# Fitting a nanobody to a charged phosphatase surface

This site on the target, a phosphatase, mixes a helix rich in charged side chains with loops that present aromatic rings and exposed backbone. A binder must cover the rings while replacing the hydrogen bonds that polar groups would otherwise make with water.

Target sequence: MTLKYKHVAIDFDGTIVNDGCYPAGGKFKENAVHVMKRIIAEGGFISIWTCRNGKEQEEVITEKLTNAGIYDFKLNAPFDYFTNIYGGDNARKIFADTYIDDRSIHAQQTGIDWYEIEKMLFESVDKDKK

Starting nanobody: DVQLVESGGGLVQPGGSLRLSCAASGFIFSIDAMGWFRQAPGKEREFIGGIYVDSGRTYYAVSVKGRFTISRDNSKNTLYLQMNSLRPEDTAVYYCAATDDNTVTSRREIDYWGQGTLVTVSS

The two are predicted to dock like this:
Amino acid sequence: MTLKYKHVAIDFDGTIVNDGCYPAGGKFKENAVHVMKRIIAEGGFISIWTCRNGKEQEEVITEKLTNAGIYDFKLNAPFDYFTNIYGGDNARKIFADTYIDDRSIHAQQTGIDWYEIEKMLFESVDKDKK
Amino acid sequence: DVQLVESGGGLVQPGGSLRLSCAASGFIFSIDAMGWFRQAPGKEREFIGGIYVDSGRTYYAVSVKGRFTISRDNSKNTLYLQMNSLRPEDTAVYYCAATDDNTVTSRREIDYWGQGTLVTVSS
């Protein structure tokens, strides 16, 4: 497994999809779907951590992700595995090993580039070290 | 507790159709979403599709979209899976799933599972 962070919390608008599309599902940023699928394929956990609220918007997000072949995720909630470790599930902050959000201080300066994010999430594998 | 009981599995030829049922009973008031998964021999349980109980809106895995249809009869608390244009790769044990979460896509976080019903699509 080359994934460095087991649980990844990822914002939706401006991070997975282009900003400005609410209430619609939006358009995926380049390489976002590939990286999210790779996280899941390597046994990682994805929590979508979004300001979108309410059942209708949760349905919009779920349909958008499932149409792209992304199934194994939680919406605005941690996986029970992680909350059981820390003794509760009513904290407003979702526990994750790392957070990907266009509003983080560093992303405000660099933008969201899913090719660079992939390099940050996964260890480089030396082909000669098989 | 919630109990889910699947039925309707069996042997079908390629190109054929089957309708699976899942009867829900017990303390069902907390269930927000229901859905279907399947497990082929030697593989992990795979999401097929789901339905939101309140809105009735459905969503599907890419592999079955356009061939499978999920519906629910609220008066009978019964979930259905209509499978059309069946292929040998659809052969699997099909599981009904329910959750008090707003989505049913994560096999790792399902609250209630049925026992499964076997579907065999023989060429």

All structures and outcomes here come from a model that predicts and rates the interface, with nothing measured in a laboratory. Numbering is sequential along each chain and follows no antibody scheme. Every edit is in the binder, whose variable loops are CDR1, CDR2 and CDR3.

## 1. Tyrosine 52 to glutamine

Tyr52 in CDR2 lies against target Glu59 and hydrogen-bonds to target Thr62. What happens when a flexible amide replaces its ring?

The candidate ranks about level with the start, which stays the running best. Gln52 only grazes target Lys55 and Glu59, but binder Tyr59 gains contact with target Glu59 and Glu63, perhaps compensating.

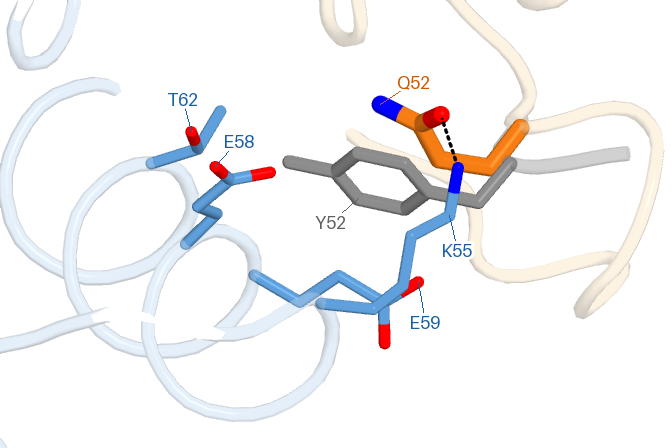
Tyrosine 52 (gray) to glutamine (orange), with target Lys55, Glu58, Glu59 and Thr62 in blue. In every panel, a dashed line is a polar contact in that particular model; the text follows the consensus of the predictions, so the two can differ.

## 2. Arginine 107 to serine

Arg107 in CDR3 forms a salt bridge with target Asp72. How does a small, neutral serine compare?

The ranking hardly moves, and the edit is dropped. Ser107 scarcely reaches the aspartate. The bridge may be dispensable because binder Ser106 and Arg108 also engage that residue.

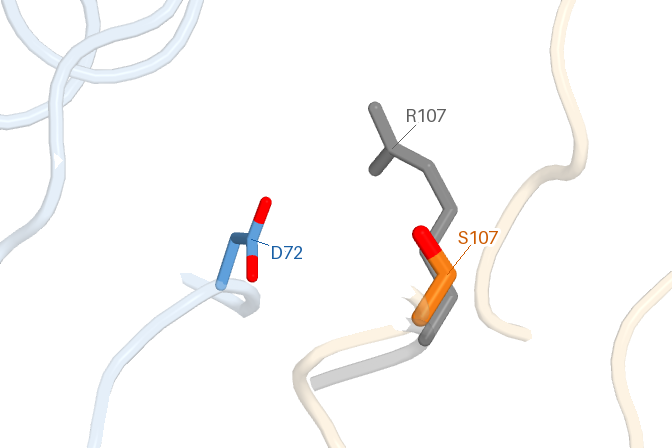
Arginine 107 to serine, beside target Asp72.

## 3. Threonine 105 to serine

Thr105 in CDR3 rests against target Tyr71 and Phe73 and hydrogen-bonds to the former's backbone. What follows from removing its methyl group?

This edit is predicted to destabilize the complex greatly, so threonine stays. The candidate cannot be placed reliably, leaving its contacts unknown. The methyl may fill space beside the aromatic residues and orient the hydroxyl.

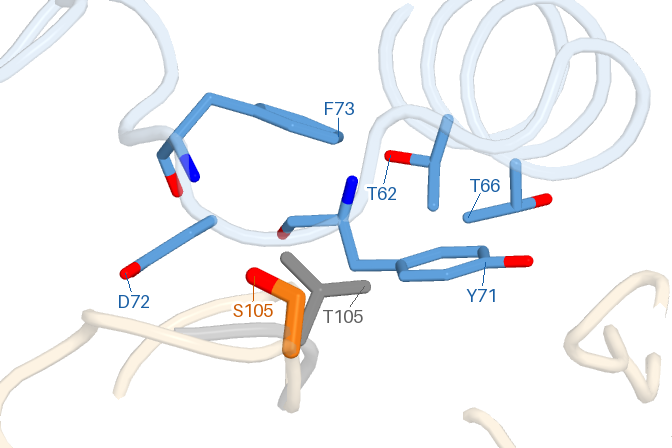
Threonine 105 to serine, overlaid on the earlier pose near target Tyr71, Asp72 and Phe73.

## 4. Tyrosine 52 to histidine

How does a smaller, nitrogen-bearing ring fare where binder Tyr52 meets target Glu59 and Thr62?

It ranks better and becomes the running best. His52 keeps the Glu59 contact without the Thr62 hydrogen bond. Binder Thr105 trades its bond to the backbone of target Tyr71 for bonds to the Asp72 and Phe73 backbone, suggesting that the compact ring lets CDR3 settle differently.

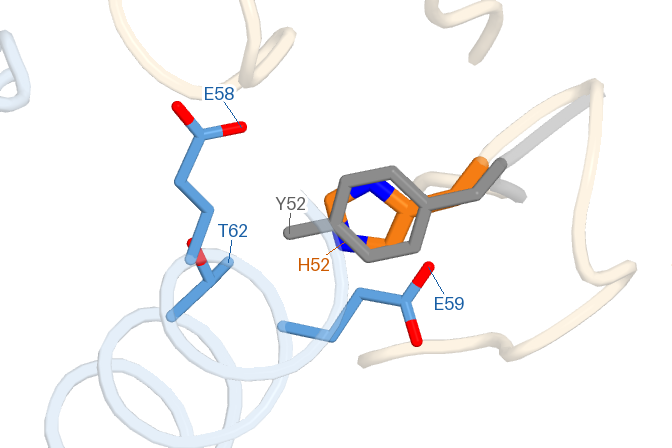
Tyrosine 52 to histidine, with target Glu58, Glu59 and Thr62.

## 5. Asparagine 102 to arginine

Asn102 in CDR3 touches target Glu58 and Leu75, hydrogen-bonding to the glutamate and to the leucine's backbone. What does a positive charge do here?

Predicted stability is essentially unchanged, and asparagine stays. Arg102 forms a salt bridge with Glu58 but also lies against target Lys55, so attraction and repulsion may cancel.

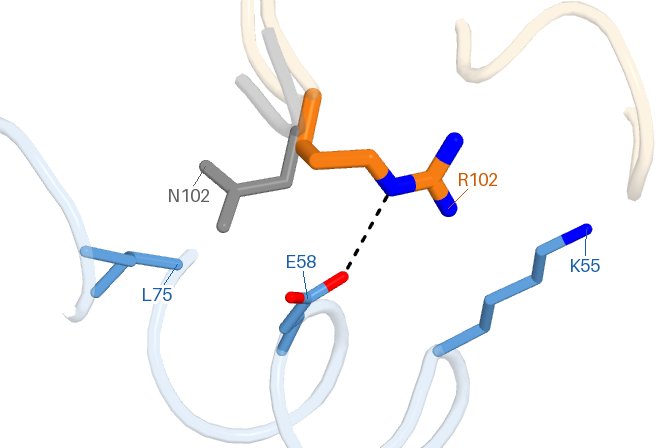
Asparagine 102 to arginine, with target Lys55, Glu58 and Leu75.

## 6. Isoleucine 110 to valine

Ile110 in CDR3 makes no lasting contact with the target. What comes of trimming it by one carbon?

The edit is predicted to stabilize the complex and is carried forward. Val110 has no consistent target contact either, so the effect is probably indirect. Target Thr62 gains packing from binder His52 and a hydrogen bond from binder Thr103, while binder Asn102 exchanges some contacts for one with target Lys55.

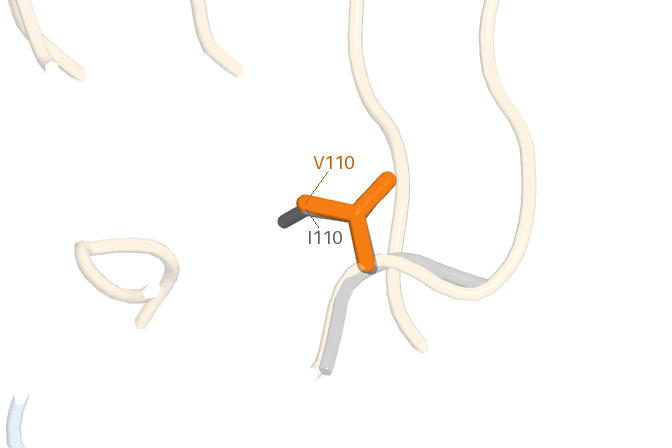
Isoleucine 110 to valine, with no target residue near enough to draw.

## 7. Asparagine 102 to arginine

With Val110 in place, binder Asn102 leans on target Lys55 and hydrogen-bonds to target Glu58. How does arginine fare in this setting?

Here it ranks worse and is discarded. Arg102 again pairs with Glu58, but the newly gained contacts with target Thr62 disappear. The same edit may cost more now because there is a closer fit to disturb.

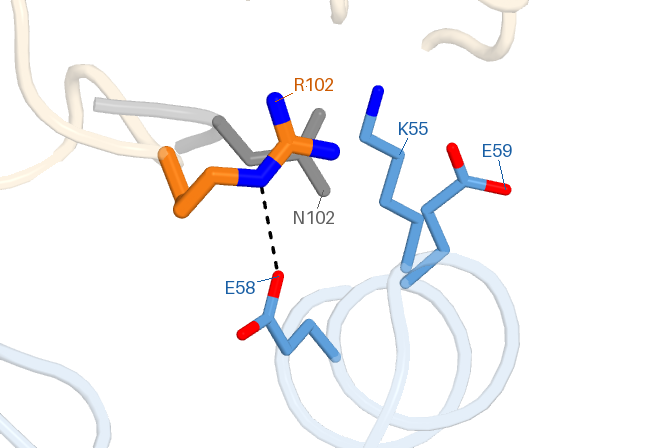
Asparagine 102 to arginine, with target Lys55, Glu58 and Glu59.

## 8. Serine 106 to tyrosine

Ser106 in CDR3 touches target Asp72 and hydrogen-bonds to it. What is the effect of a large aromatic side chain?

The prediction is a less stable complex, so serine remains. Tyr106 lies against target Phe45, Asp72 and Phe79, but the serine's hydrogen bond is gone, as are those from binder Thr105 to the Asp72 backbone. The added packing apparently cannot repay these losses.

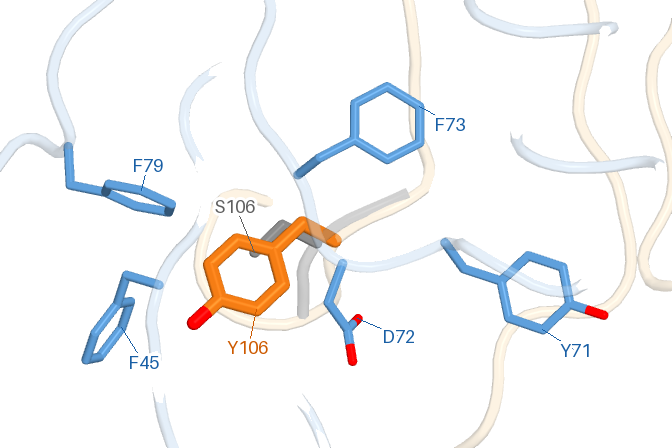
Serine 106 to tyrosine, with target Phe45, Asp72 and Phe79.

## 9. Glutamate 109 to alanine

Glu109 in CDR3 forms a salt bridge with target Lys74, touches target Phe79 and hydrogen-bonds to the backbone of target Asp80, near that residue's negative charge. What if it shrinks to alanine?

The candidate ranks better and takes over as the running best. Ala109 keeps only a contact with Lys74. Relief from repulsion by Asp80, and from the cost of stripping water off a carboxylate, plausibly outweighs the lost bonds.

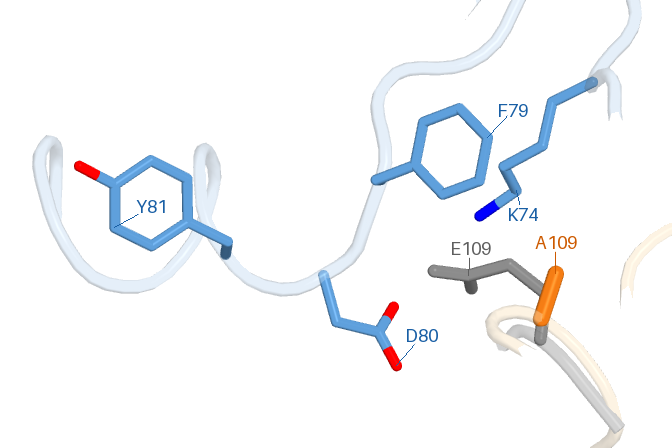
Glutamate 109 to alanine, with target Lys74, Phe79 and Asp80.

## 10. Arginine 108 to glutamate

Arg108 in CDR3 pairs with target Asp72, lies against target Phe45 and Phe79, and hydrogen-bonds to the backbone of target Gly43 and Gly44. What does reversing its charge do?

A large destabilization is predicted, and arginine is retained. Glu108 still touches both phenylalanines but loses the salt bridge and backbone bonds. Those probably matter most, and a carboxylate can neither pair with aspartate nor donate hydrogen bonds.

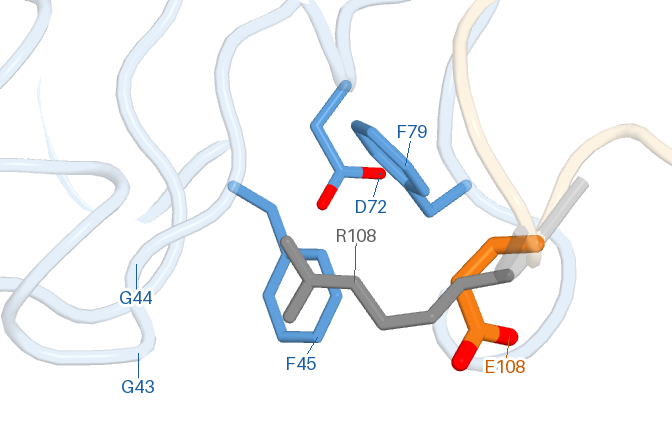
Arginine 108 to glutamate, with target Gly43, Gly44, Phe45, Asp72 and Phe79.

## 11. Histidine 52 to phenylalanine

Binder His52 now rests on target Glu59 and Thr62. How does a nonpolar ring compare?

Phenylalanine ranks worse, so histidine stays. Phe52 touches the same residues, so its own contacts do not explain the drop. Binder Asn102 loses its bond to Glu59 and binder Thr103 its packing on Thr62, suggesting that a small polar ring better suits these neighbors.

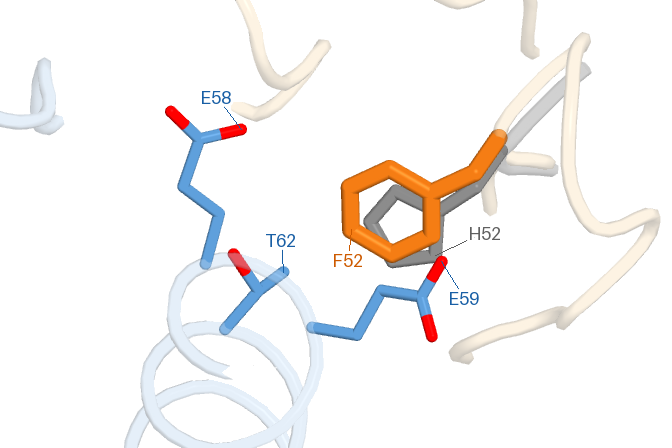
Histidine 52 to phenylalanine, with target Glu58, Glu59 and Thr62.

## 12. Serine 55 to tyrosine

Ser55 in CDR2 hydrogen-bonds to target Glu59. What happens when its hydroxyl moves to the end of a ring?

The candidate ranks far worse and is set aside. Tyr55 lies against target Lys55 and Glu59 without that bond, and binder Asn102 also loses its bond to the glutamate. Bulk here seems to disrupt the polar network along the helix.

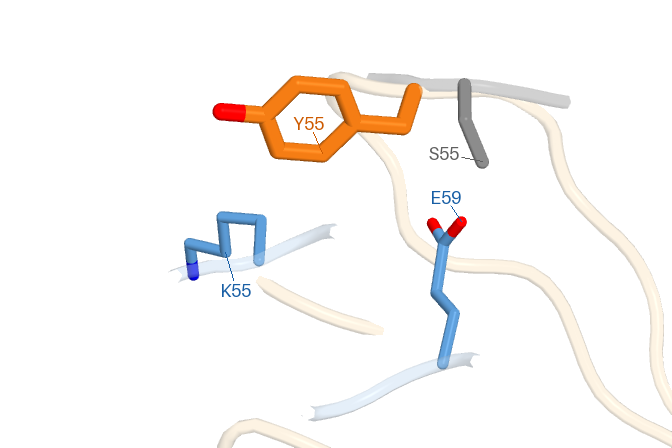
Serine 55 to tyrosine, with target Lys55 and Glu59.

## 13. Serine 55 to phenylalanine

What if a ring with no hydroxyl replaces binder Ser55, the partner of target Glu59?

This too is predicted to destabilize the complex sharply, and serine stays. Phe55 touches target Lys55, Glu56 and Glu59, while binder Asp54 loses its salt bridge to the lysine. Both rings likely cover charged groups without satisfying them.

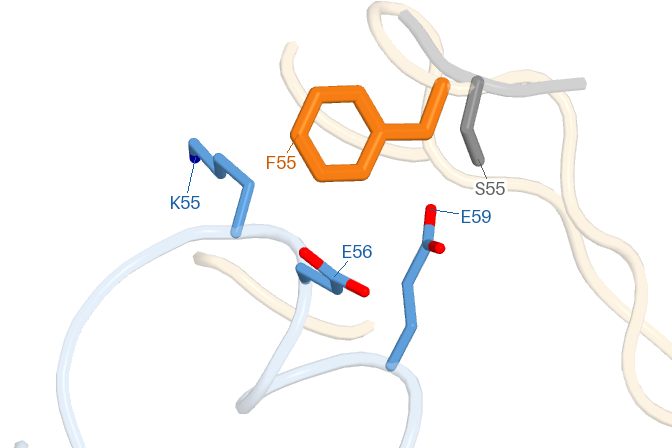
Serine 55 to phenylalanine, with target Lys55, Glu56 and Glu59.

## 14. Threonine 105 to asparagine

Binder Thr105 sits against target Tyr71 and Phe73, now hydrogen-bonding to the latter's backbone. How does an amide serve here?

It ranks worse and is not kept. Asn105 touches both residues and bonds to both backbones, yet binder His52 loses contact with target Thr62. Shape may count for more than an extra hydrogen bond.

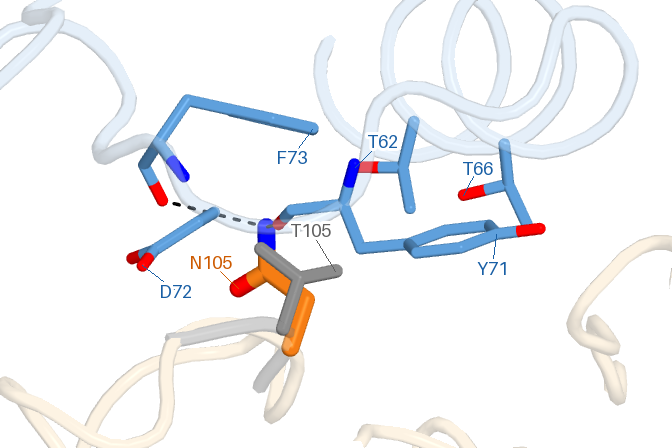
Threonine 105 to asparagine, with target Thr62, Tyr71 and Phe73.

## 15. Asparagine 102 to leucine

Binder Asn102 now hydrogen-bonds to target Glu58, Glu59 and the backbone of Lys55. What does a hydrocarbon of similar size do?

Leucine ranks far worse, leaving the running best unchanged. It merely touches Glu58, and target Thr62 loses packing from binder His52 and its bond to binder Thr103. The site appears to need a hydrogen-bond donor.

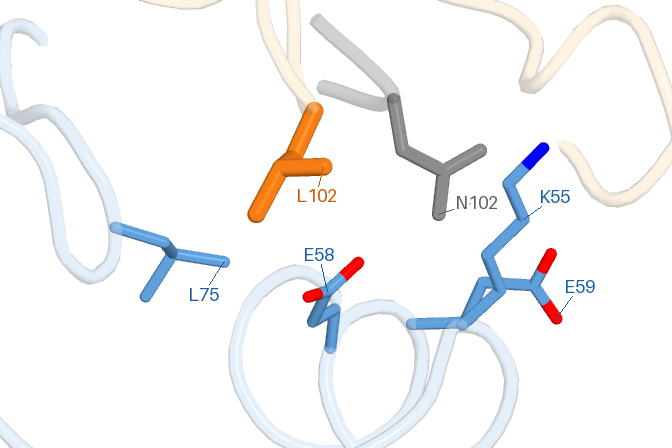
Asparagine 102 to leucine, with target Lys55, Glu58, Glu59 and Leu75.

## 16. Isoleucine 28 to threonine

Ile28 in CDR1 has no persistent target contact. What follows from making it smaller and more polar?

The ranking holds roughly steady, and isoleucine is kept. Thr28 likewise finds no regular partner, which probably explains the indifference.

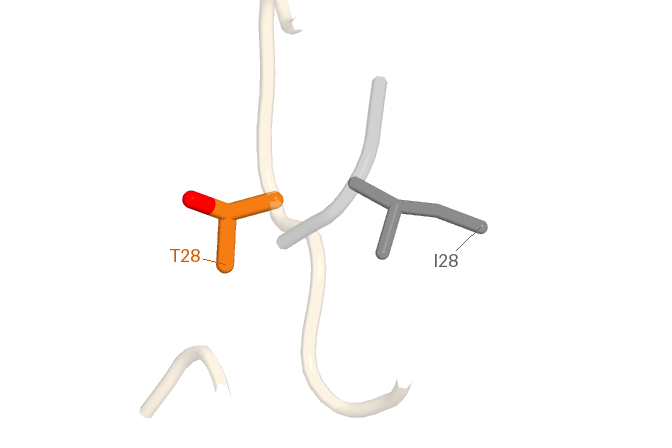
Isoleucine 28 to threonine, with the old binder overlaid on the new pose and no target residue near enough to draw.

## 17. Threonine 105 to methionine

How does a long, flexible side chain fare where binder Thr105 meets target Tyr71 and bonds to the backbone of target Phe73?

It is predicted to destabilize the complex severely and is rejected. Met105 only brushes Tyr71, and hydrogen bonds to target Glu59 and Thr62 vanish elsewhere. Taken with serine and asparagine, this suggests a need for threonine's short, branched shape together with its hydroxyl.

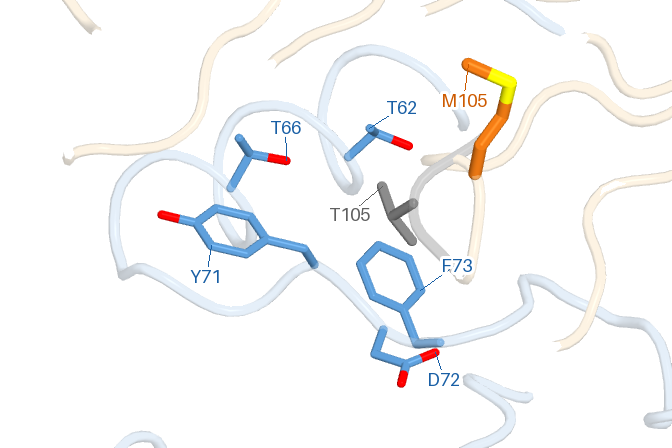
Threonine 105 to methionine, with target Thr62, Tyr71 and Phe73.

## The resulting design

The overall best is candidate 9, which combines tyrosine 52 to histidine, isoleucine 110 to valine and glutamate 109 to alanine. It ranks far better than the start, and its interface is predicted with confidence.

Final sequence: DVQLVESGGGLVQPGGSLRLSCAASGFIFSIDAMGWFRQAPGKEREFIGGIHVDSGRTYYAVSVKGRFTISRDNSKNTLYLQMNSLRPEDTAVYYCAATDDNTVTSRRAVDYWGQGTLVTVSS

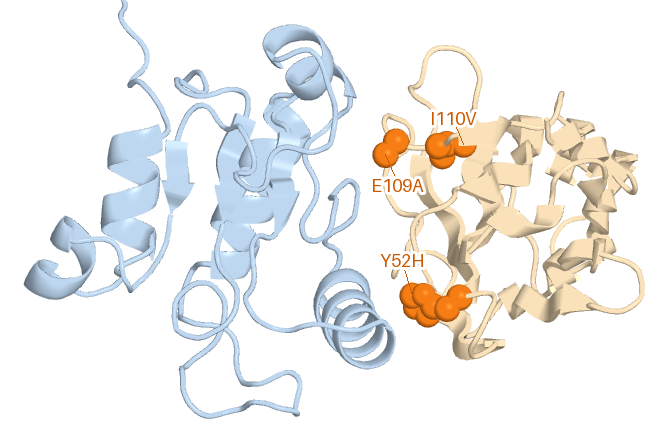
The final complex, with the target pale blue, the binder pale orange and the edited side chains as orange spheres.

## What this target wants

Along the target helix, the predictions favor compact polar binder residues: histidine at 52 against Glu59 and Thr62, serine at 55 bonding to Glu59, and asparagine at 102 bonding to Glu58 and Glu59.

At the target loops, they favor threonine at 105 beside Tyr71 and Phe73, serine at 106 for Asp72, and arginine at 108 for both Asp72 and the backbone of Gly43 and Gly44. Alanine is preferred to glutamate at 109, and valine to isoleucine at 110. Binder positions 28 and 107 each tolerate the one edit tried.

The predictions disfavor aromatic bulk at binder positions 55 and 106, nonpolar replacements at 52 and 102, negative charge at 108 and 109, and every tested departure from threonine at 105. New contacts seem to offer little when they displace existing hydrogen bonds.